This site asks a binder to satisfy two kinds of chemistry at once: an exposed strand edge that needs backbone hydrogen bonds, and a neighboring helix that mixes greasy side chains with polar ones. The target is a DUF1843 domain-containing protein from Rhodobacterales, and the binder is an 81-residue minibinder.

Target sequence: MALRLCLERIAPVRKDAPVQFALPEMSSAEDAAKAAASVLAAVSDGELTPSEGAHVMSLIETYRRTLELSELEARVIALEQGHAA

Starting binder: SPPSARLLAAELIERDGERRAVALVLYPDGDRQVGLIEFTTARSARAAVESVPGLSPAERRRMLRIFRRLLAGEPVDLAAQ

Modelled complex:
Amino acid sequence: MALRLCLERIAPVRKDAPVQFALPEMSSAEDAAKAAASVLAAVSDGELTPSEGAHVMSLIETYRRTLELSELEARVIALEQGHAA
Amino acid sequence: SPPSARLLAAELIERDGERRAVALVLYPDGDRQVGLIEFTTARSARAAVESVPGLSPAERRRMLRIFRRLLAGEPVDLAAQ
């Protein structure tokens, strides 16, 4: 049993297609932050491996920061047009 | 035209001296289906892009360009999609 598990870890079988799963809508930085909990649940449920979950968590954080920057840029533009107080 | 798949995030991860590109793609079919894509070479990047459903030829070329830049360690601009 343990040797078989080690052999599987040494020569992993790679899927040709993306790993597909469901996440809640991520239209805002807050939504993206909440999606992280769904990833943890998917790992706990066996839909994602821990390694896959770690990659998804990192990607969600990257996406969240992108949304935050876009939201901040919109606020700066609005302040500049209103002669920022 | 129907909605296309959308690249949400991509990054280059270095772990144990190995570099791996990972990407998160939103699929066009709704219900918030996402795909985790992993690749390490230009050949596997092409295979990964070809596995994404719902891309036009132009969108496929754009995504492959992003993946190749990512593997080269260059900054990628996902806002341009």

All structures and effects on binding described here come from computation, not measurement. Each candidate mutates the parent sequence, the best binder so far, and is compared with it.

## Candidate 1: V52I

Binder Val52 lies in a loop with no steady target contact. Changing it to isoleucine leaves predicted stability essentially unchanged. Ile52 makes no steady contact either, and the parent sequence stays.

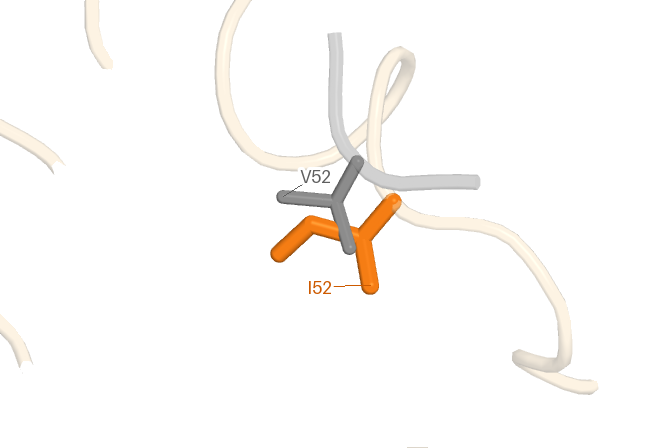
V52I, with no target residue near enough to draw; close-ups show old side chains in gray, new ones in orange and target residues in blue. Here and below, any dashes link polar atoms that lie close in one sampled model; only those that persist from model to model count as bonds in the text.

## Candidate 2: V22T, Q33S, L36R

Binder Val22, in strand 2, rests against target His55 and Leu59, and loop residue Gln33 against target Ala22. Leu36, in strand 3, pairs its backbone with target Val19 and contacts Glu52, His55 and Val56. The candidate underperforms badly in silico and has no reliable binding mode. Burying arginine in leucine's place may be costly, but the mutations cannot be separated.

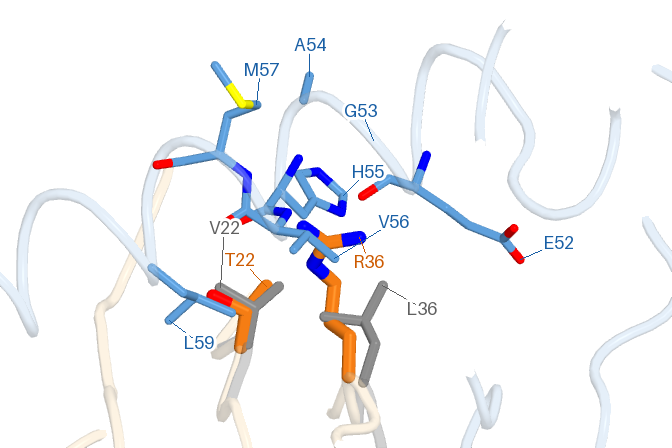
L36R and V22T overlaid on the parent's pose, near target Glu52, His55, Val56 and Leu59.

## Candidate 3: A9V, E11L, R20H

In binder strand 1, Ala9 touches target Leu59 and Thr62, while Glu11 hydrogen-bonds to Ser58 and Thr62 and lies against Leu59. Binder Arg20 only grazes target His55. These mutations are predicted to destabilize the complex severely. No dependable pose emerges; lost hydrogen bonds or crowding at position 9 could be responsible.

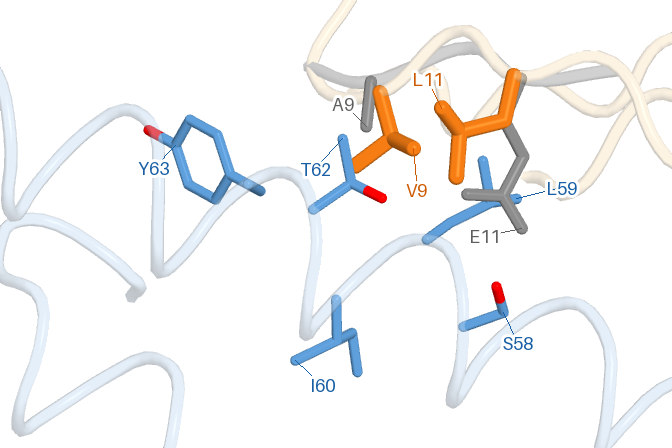
E11L and A9V overlaid on the parent's pose, near target Ser58, Leu59 and Thr62.

## Candidate 4: L36M

Methionine replaces binder Leu36, which sits against target Glu52, His55 and Val56. The candidate underperforms in silico. Met36 keeps the backbone bond to target Val19 but trades His55 for Leu59, and binder Val34 and Ile37 lose their packing on target Phe21 and Pro18. Branched leucine probably seats the strand better in this pose.

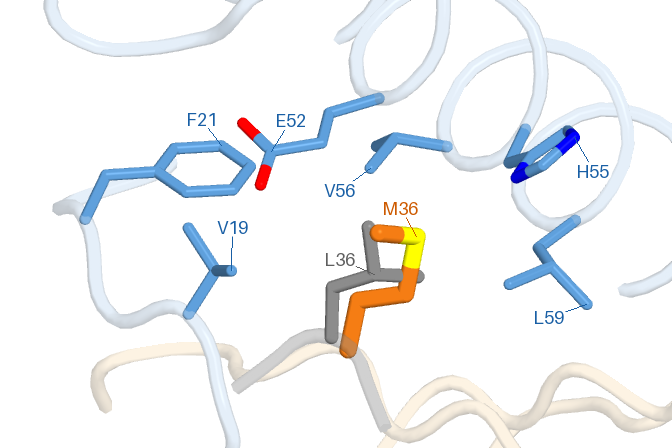
L36M among target Val19, Glu52, His55, Val56 and Leu59.

## Candidate 5: L36R, E38M, F39Y

All three positions lie in binder strand 3: Leu36 bridges the target's strand and helix, Glu38 hydrogen-bonds to target His55, and Phe39 has no steady contact. The combination is predicted to stabilize the complex and becomes the parent sequence.

The pose shifts. Arg36 and Met38 now lean on target Pro18, while Tyr39 meets Glu52 and His55, hydrogen-bonding to the latter. Binder Val34 releases target Phe21 and Leu23, binder Leu24 picks up both, and binder Arg6 gains a salt bridge to target Glu25. The gain seems to belong to the whole rearrangement, which may spare Arg36 from burial.

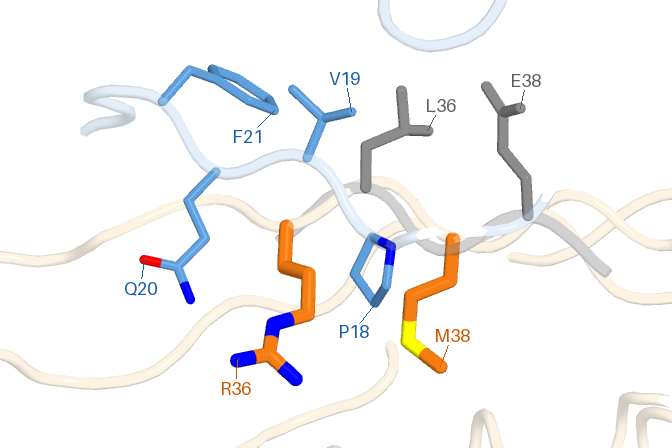
L36R and E38M near target Pro18, Val19 and Gln20, with the old binder overlaid on the new pose.

## Candidate 6: V22T, Y27D, Q33S

Binder Val22 touches target Leu59, Tyr27 contacts and hydrogen-bonds to target Gln20, and Gln33 lies against target Glu25. This candidate outperforms the parent sequence in silico and replaces it.

Thr22 keeps the Leu59 contact. Asp27 lets go of target Gln20, which binder Arg36 now hydrogen-bonds, and Ser33 touches target Pro24 and pairs backbones with Leu23. Extended strand pairing may explain the gain. All of candidate 2's mutations are now present, so their effect evidently depends on context.

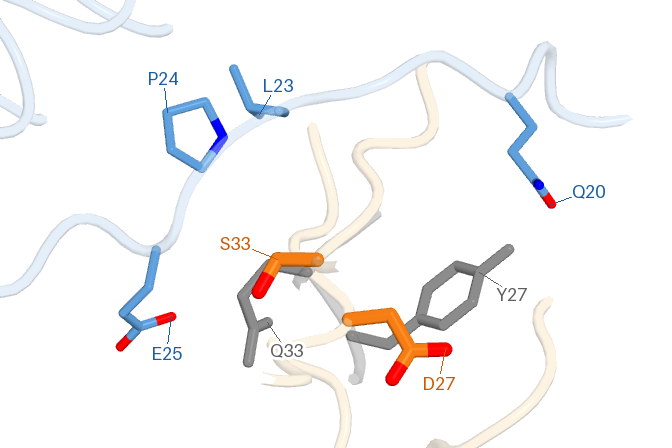
Q33S and Y27D near target Gln20, Leu23, Pro24 and Glu25.

## Candidate 7: L26E, Y39L, R65E

Binder Leu26 contacts target Leu23 and Glu25, Tyr39 engages target Glu52 and His55, and Arg65, in helix 2, has no steady partner. The predicted result is strong destabilization, with no trustworthy pose. Glu26 may repel target Glu25, and leucine cannot supply tyrosine's hydrogen bond.

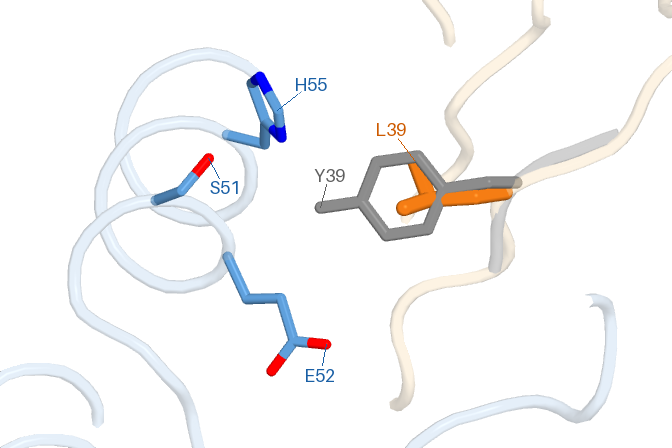
Y39L overlaid on the parent's pose, near target Ser51, Glu52 and His55.

## Candidate 8: L24G

Binder Leu24 reaches from strand 2 to target Phe21, Leu23, Val56 and Leu59. With glycine there, the candidate underperforms by a wide margin in silico. The binding mode becomes uncertain, probably because the mutation empties a hydrophobic cluster and loosens the strand.

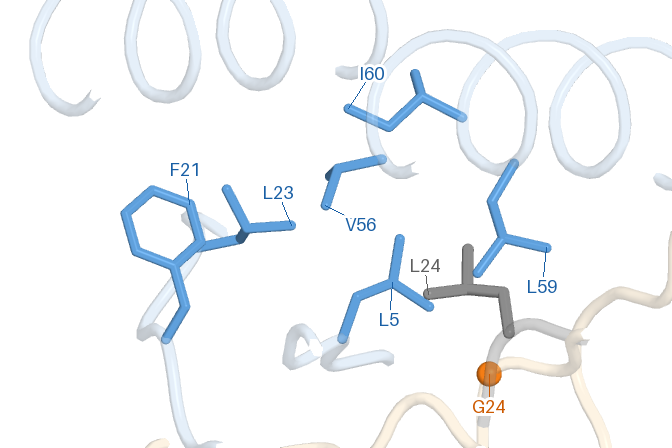
L24G among target Phe21, Leu23, Val56 and Leu59.

## Candidate 9: A23V, S33R, G35A

Binder Ala23 brushes target Leu59, while Ser33 and Gly35 pair backbones with target Leu23 and Phe21, respectively. Enlarging all three is predicted to destabilize the complex greatly. No convincing pose results, and crowding along the paired strands is one possible cause.

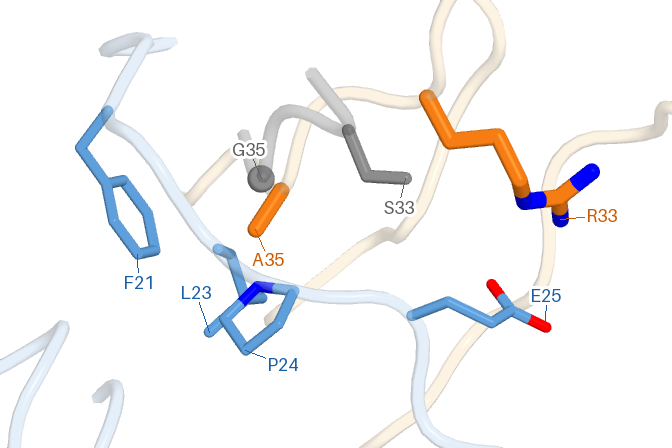
G35A and S33R overlaid on the parent's pose, near target Phe21, Leu23 and Pro24.

## Candidate 10: I13S, T40H, S44N

Binder Ile13 makes marginal contact with target His55, Thr40 has no steady partner, and Ser44, in helix 1, hydrogen-bonds to target Asp16. In silico, the candidate underperforms sharply and lacks a reliable pose. These peripheral contacts do not readily explain so large a loss.

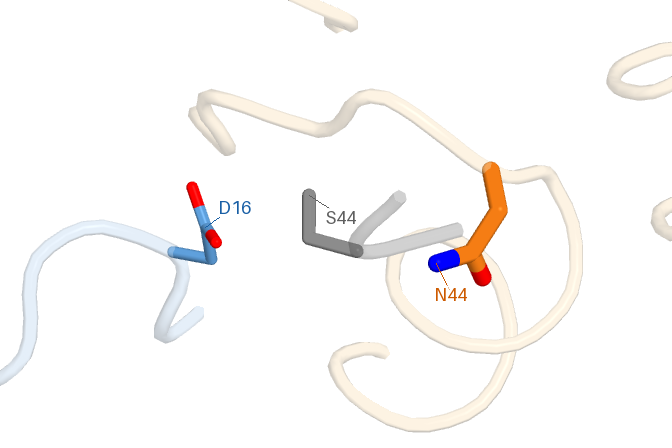
S44N overlaid on the parent's pose, near target Asp16.

## Candidate 11: R6Y, L26Y, G35N

Binder Arg6 forms a salt bridge with target Glu25 and hydrogen-bonds to Tyr63 and the Met26 backbone. Binder Leu26 touches target Leu23 and Glu25, and Gly35 pairs with target Phe21. The set is predicted to destabilize the complex heavily, leaving no credible pose. Losing arginine's polar network or adding bulk at position 35 could each contribute.

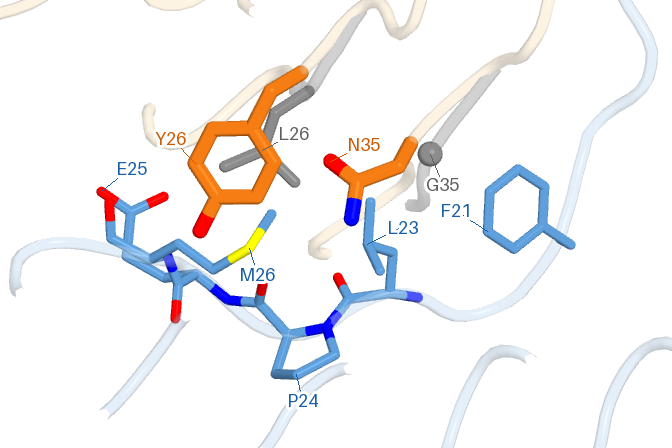
G35N and L26Y overlaid on the parent's pose, near target Phe21, Leu23 and Glu25.

## Candidate 12: R20M, Y39F, A80V

Of these binder residues, only Tyr39 steadily contacts the target, at Glu52 and His55. The candidate underperforms markedly in silico. Phe39 retains the packing but not the His55 hydrogen bond, and the other two positions remain unengaged. Binder Arg6 also loses its salt bridge, and binder Leu24 its contacts with target Phe21 and Leu23. The missing hydroxyl is the likeliest cause, though it is not tested alone.

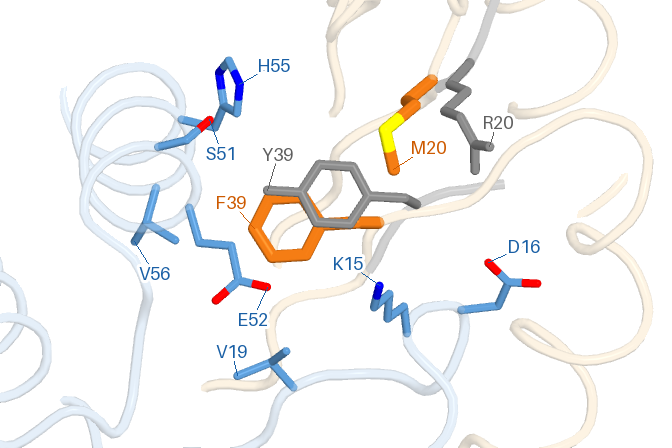
Y39F and R20M near target Val19, Glu52 and His55.

## Candidate 13: L8W

Binder Leu8, in strand 1, lies against target Tyr63. Tryptophan here is predicted to destabilize the complex severely. No well-defined pose remains, suggesting that the indole is too large for the space.

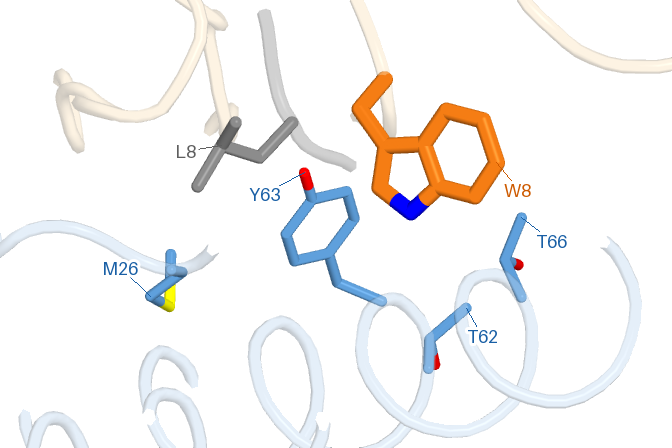
L8W near target Met26, Thr62, Tyr63 and Thr66.

## Candidate 14: E11I

Binder Glu11 hydrogen-bonds to target Ser58 and Thr62 and touches Leu59. The isoleucine variant greatly underperforms in silico, without a dependable pose. Like leucine in candidate 3, isoleucine offers nothing to the two target hydroxyls, which probably need a polar partner.

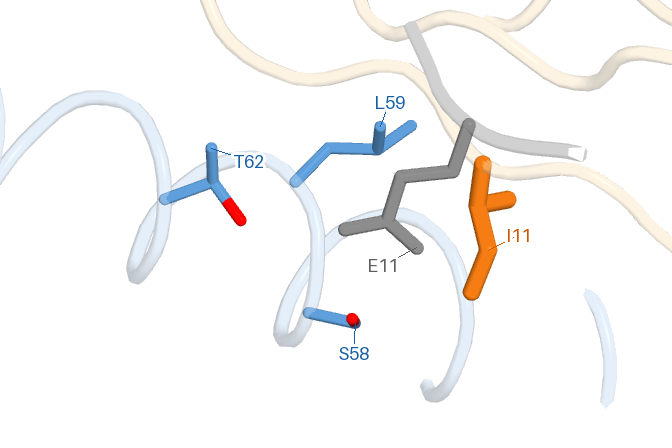
E11I overlaid on the parent's pose, near target Ser58, Leu59 and Thr62.

## Candidate 15: L26F

Binder Leu26, in strand 2, rests on target Leu23 and Glu25. Phenylalanine is predicted to stabilize the complex and enters the parent sequence. Phe26 adds target Pro24 to those contacts. Binder Ser33 leaves Pro24 but gains another hydrogen bond to the target Leu23 backbone, while binder Arg6 loses its salt bridge. The broad ring probably covers this loop well enough to compensate.

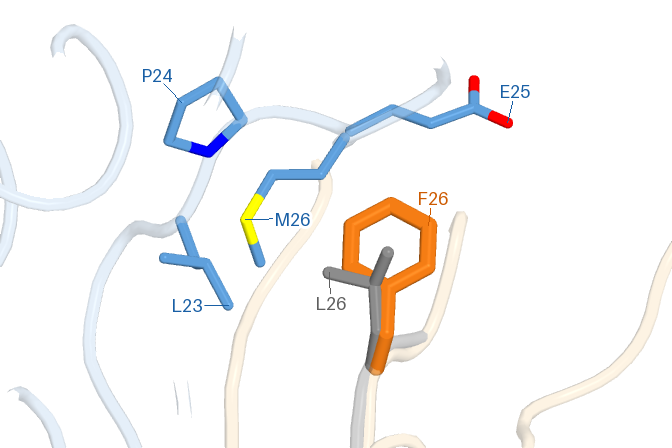
L26F against target Leu23, Pro24 and Glu25.

## Candidate 16: A9R, S33E, S44R

Binder Ala9 sits against target Leu59 and Thr62, Ser33 bonds to the target Leu23 backbone, and Ser44 skims target Asp16. These charged replacements are predicted to destabilize the complex substantially, and the pose becomes uncertain. Arg9 may not fit against the helix, and Glu33 cannot donate a hydrogen bond as serine's hydroxyl can.

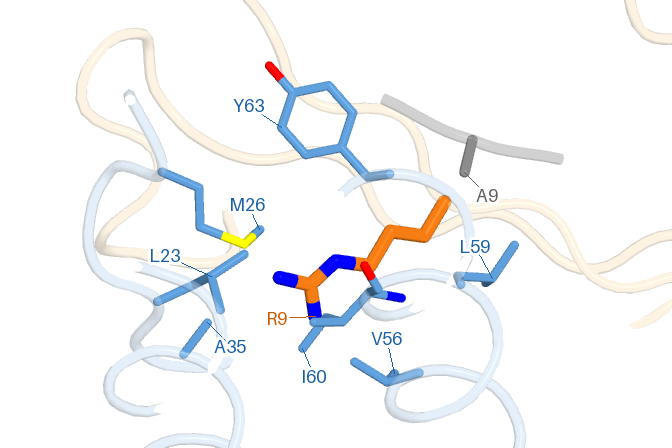
A9R overlaid on the parent's pose, near target Leu23, Leu59, Ile60 and Tyr63.

## What the target wants

The best design is candidate 15, which carries V22T, L26F, Y27D, Q33S, L36R, E38M and F39Y. It far outperforms the starting binder in silico, and its interface is modelled with confidence.

Final binder: SPPSARLLAAELIERDGERRATALVFDPDGDRSVGRIMYTTARSARAAVESVPGLSPAERRRMLRIFRRLLAGEPVDLAAQ

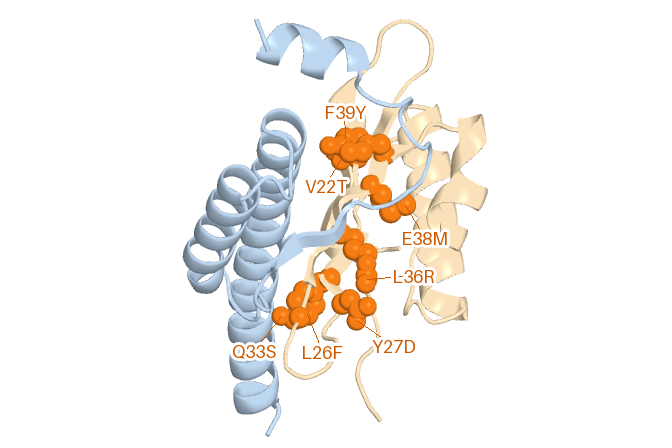
The final complex, with the target in pale blue, the binder in pale orange and mutated side chains as orange spheres.

The predictions favor backbone pairing of binder Ser33, Gly35 and Ile37 with target Leu23, Phe21 and Val19, respectively. Beside this seam, they favor binder Leu24 in the target's Phe21, Leu23 and Leu59 cluster, and a phenyl ring at binder position 26 over target Pro24. Binder Arg36 and Met38 cover target Pro18, with the arginine also bonding to Gln20.

Along the target helix, the favored binder residues are Glu11 for Ser58 and Thr62, Tyr39 for His55, and moderately sized Leu8 for Tyr63. Single mutations argue against stripping the side chain from binder position 24, making position 11 hydrophobic or placing tryptophan at position 8. Combined mutations suggest, less firmly, keeping positions 9, 33 and 35 small, retaining Tyr39's hydroxyl and avoiding negative charge at position 26.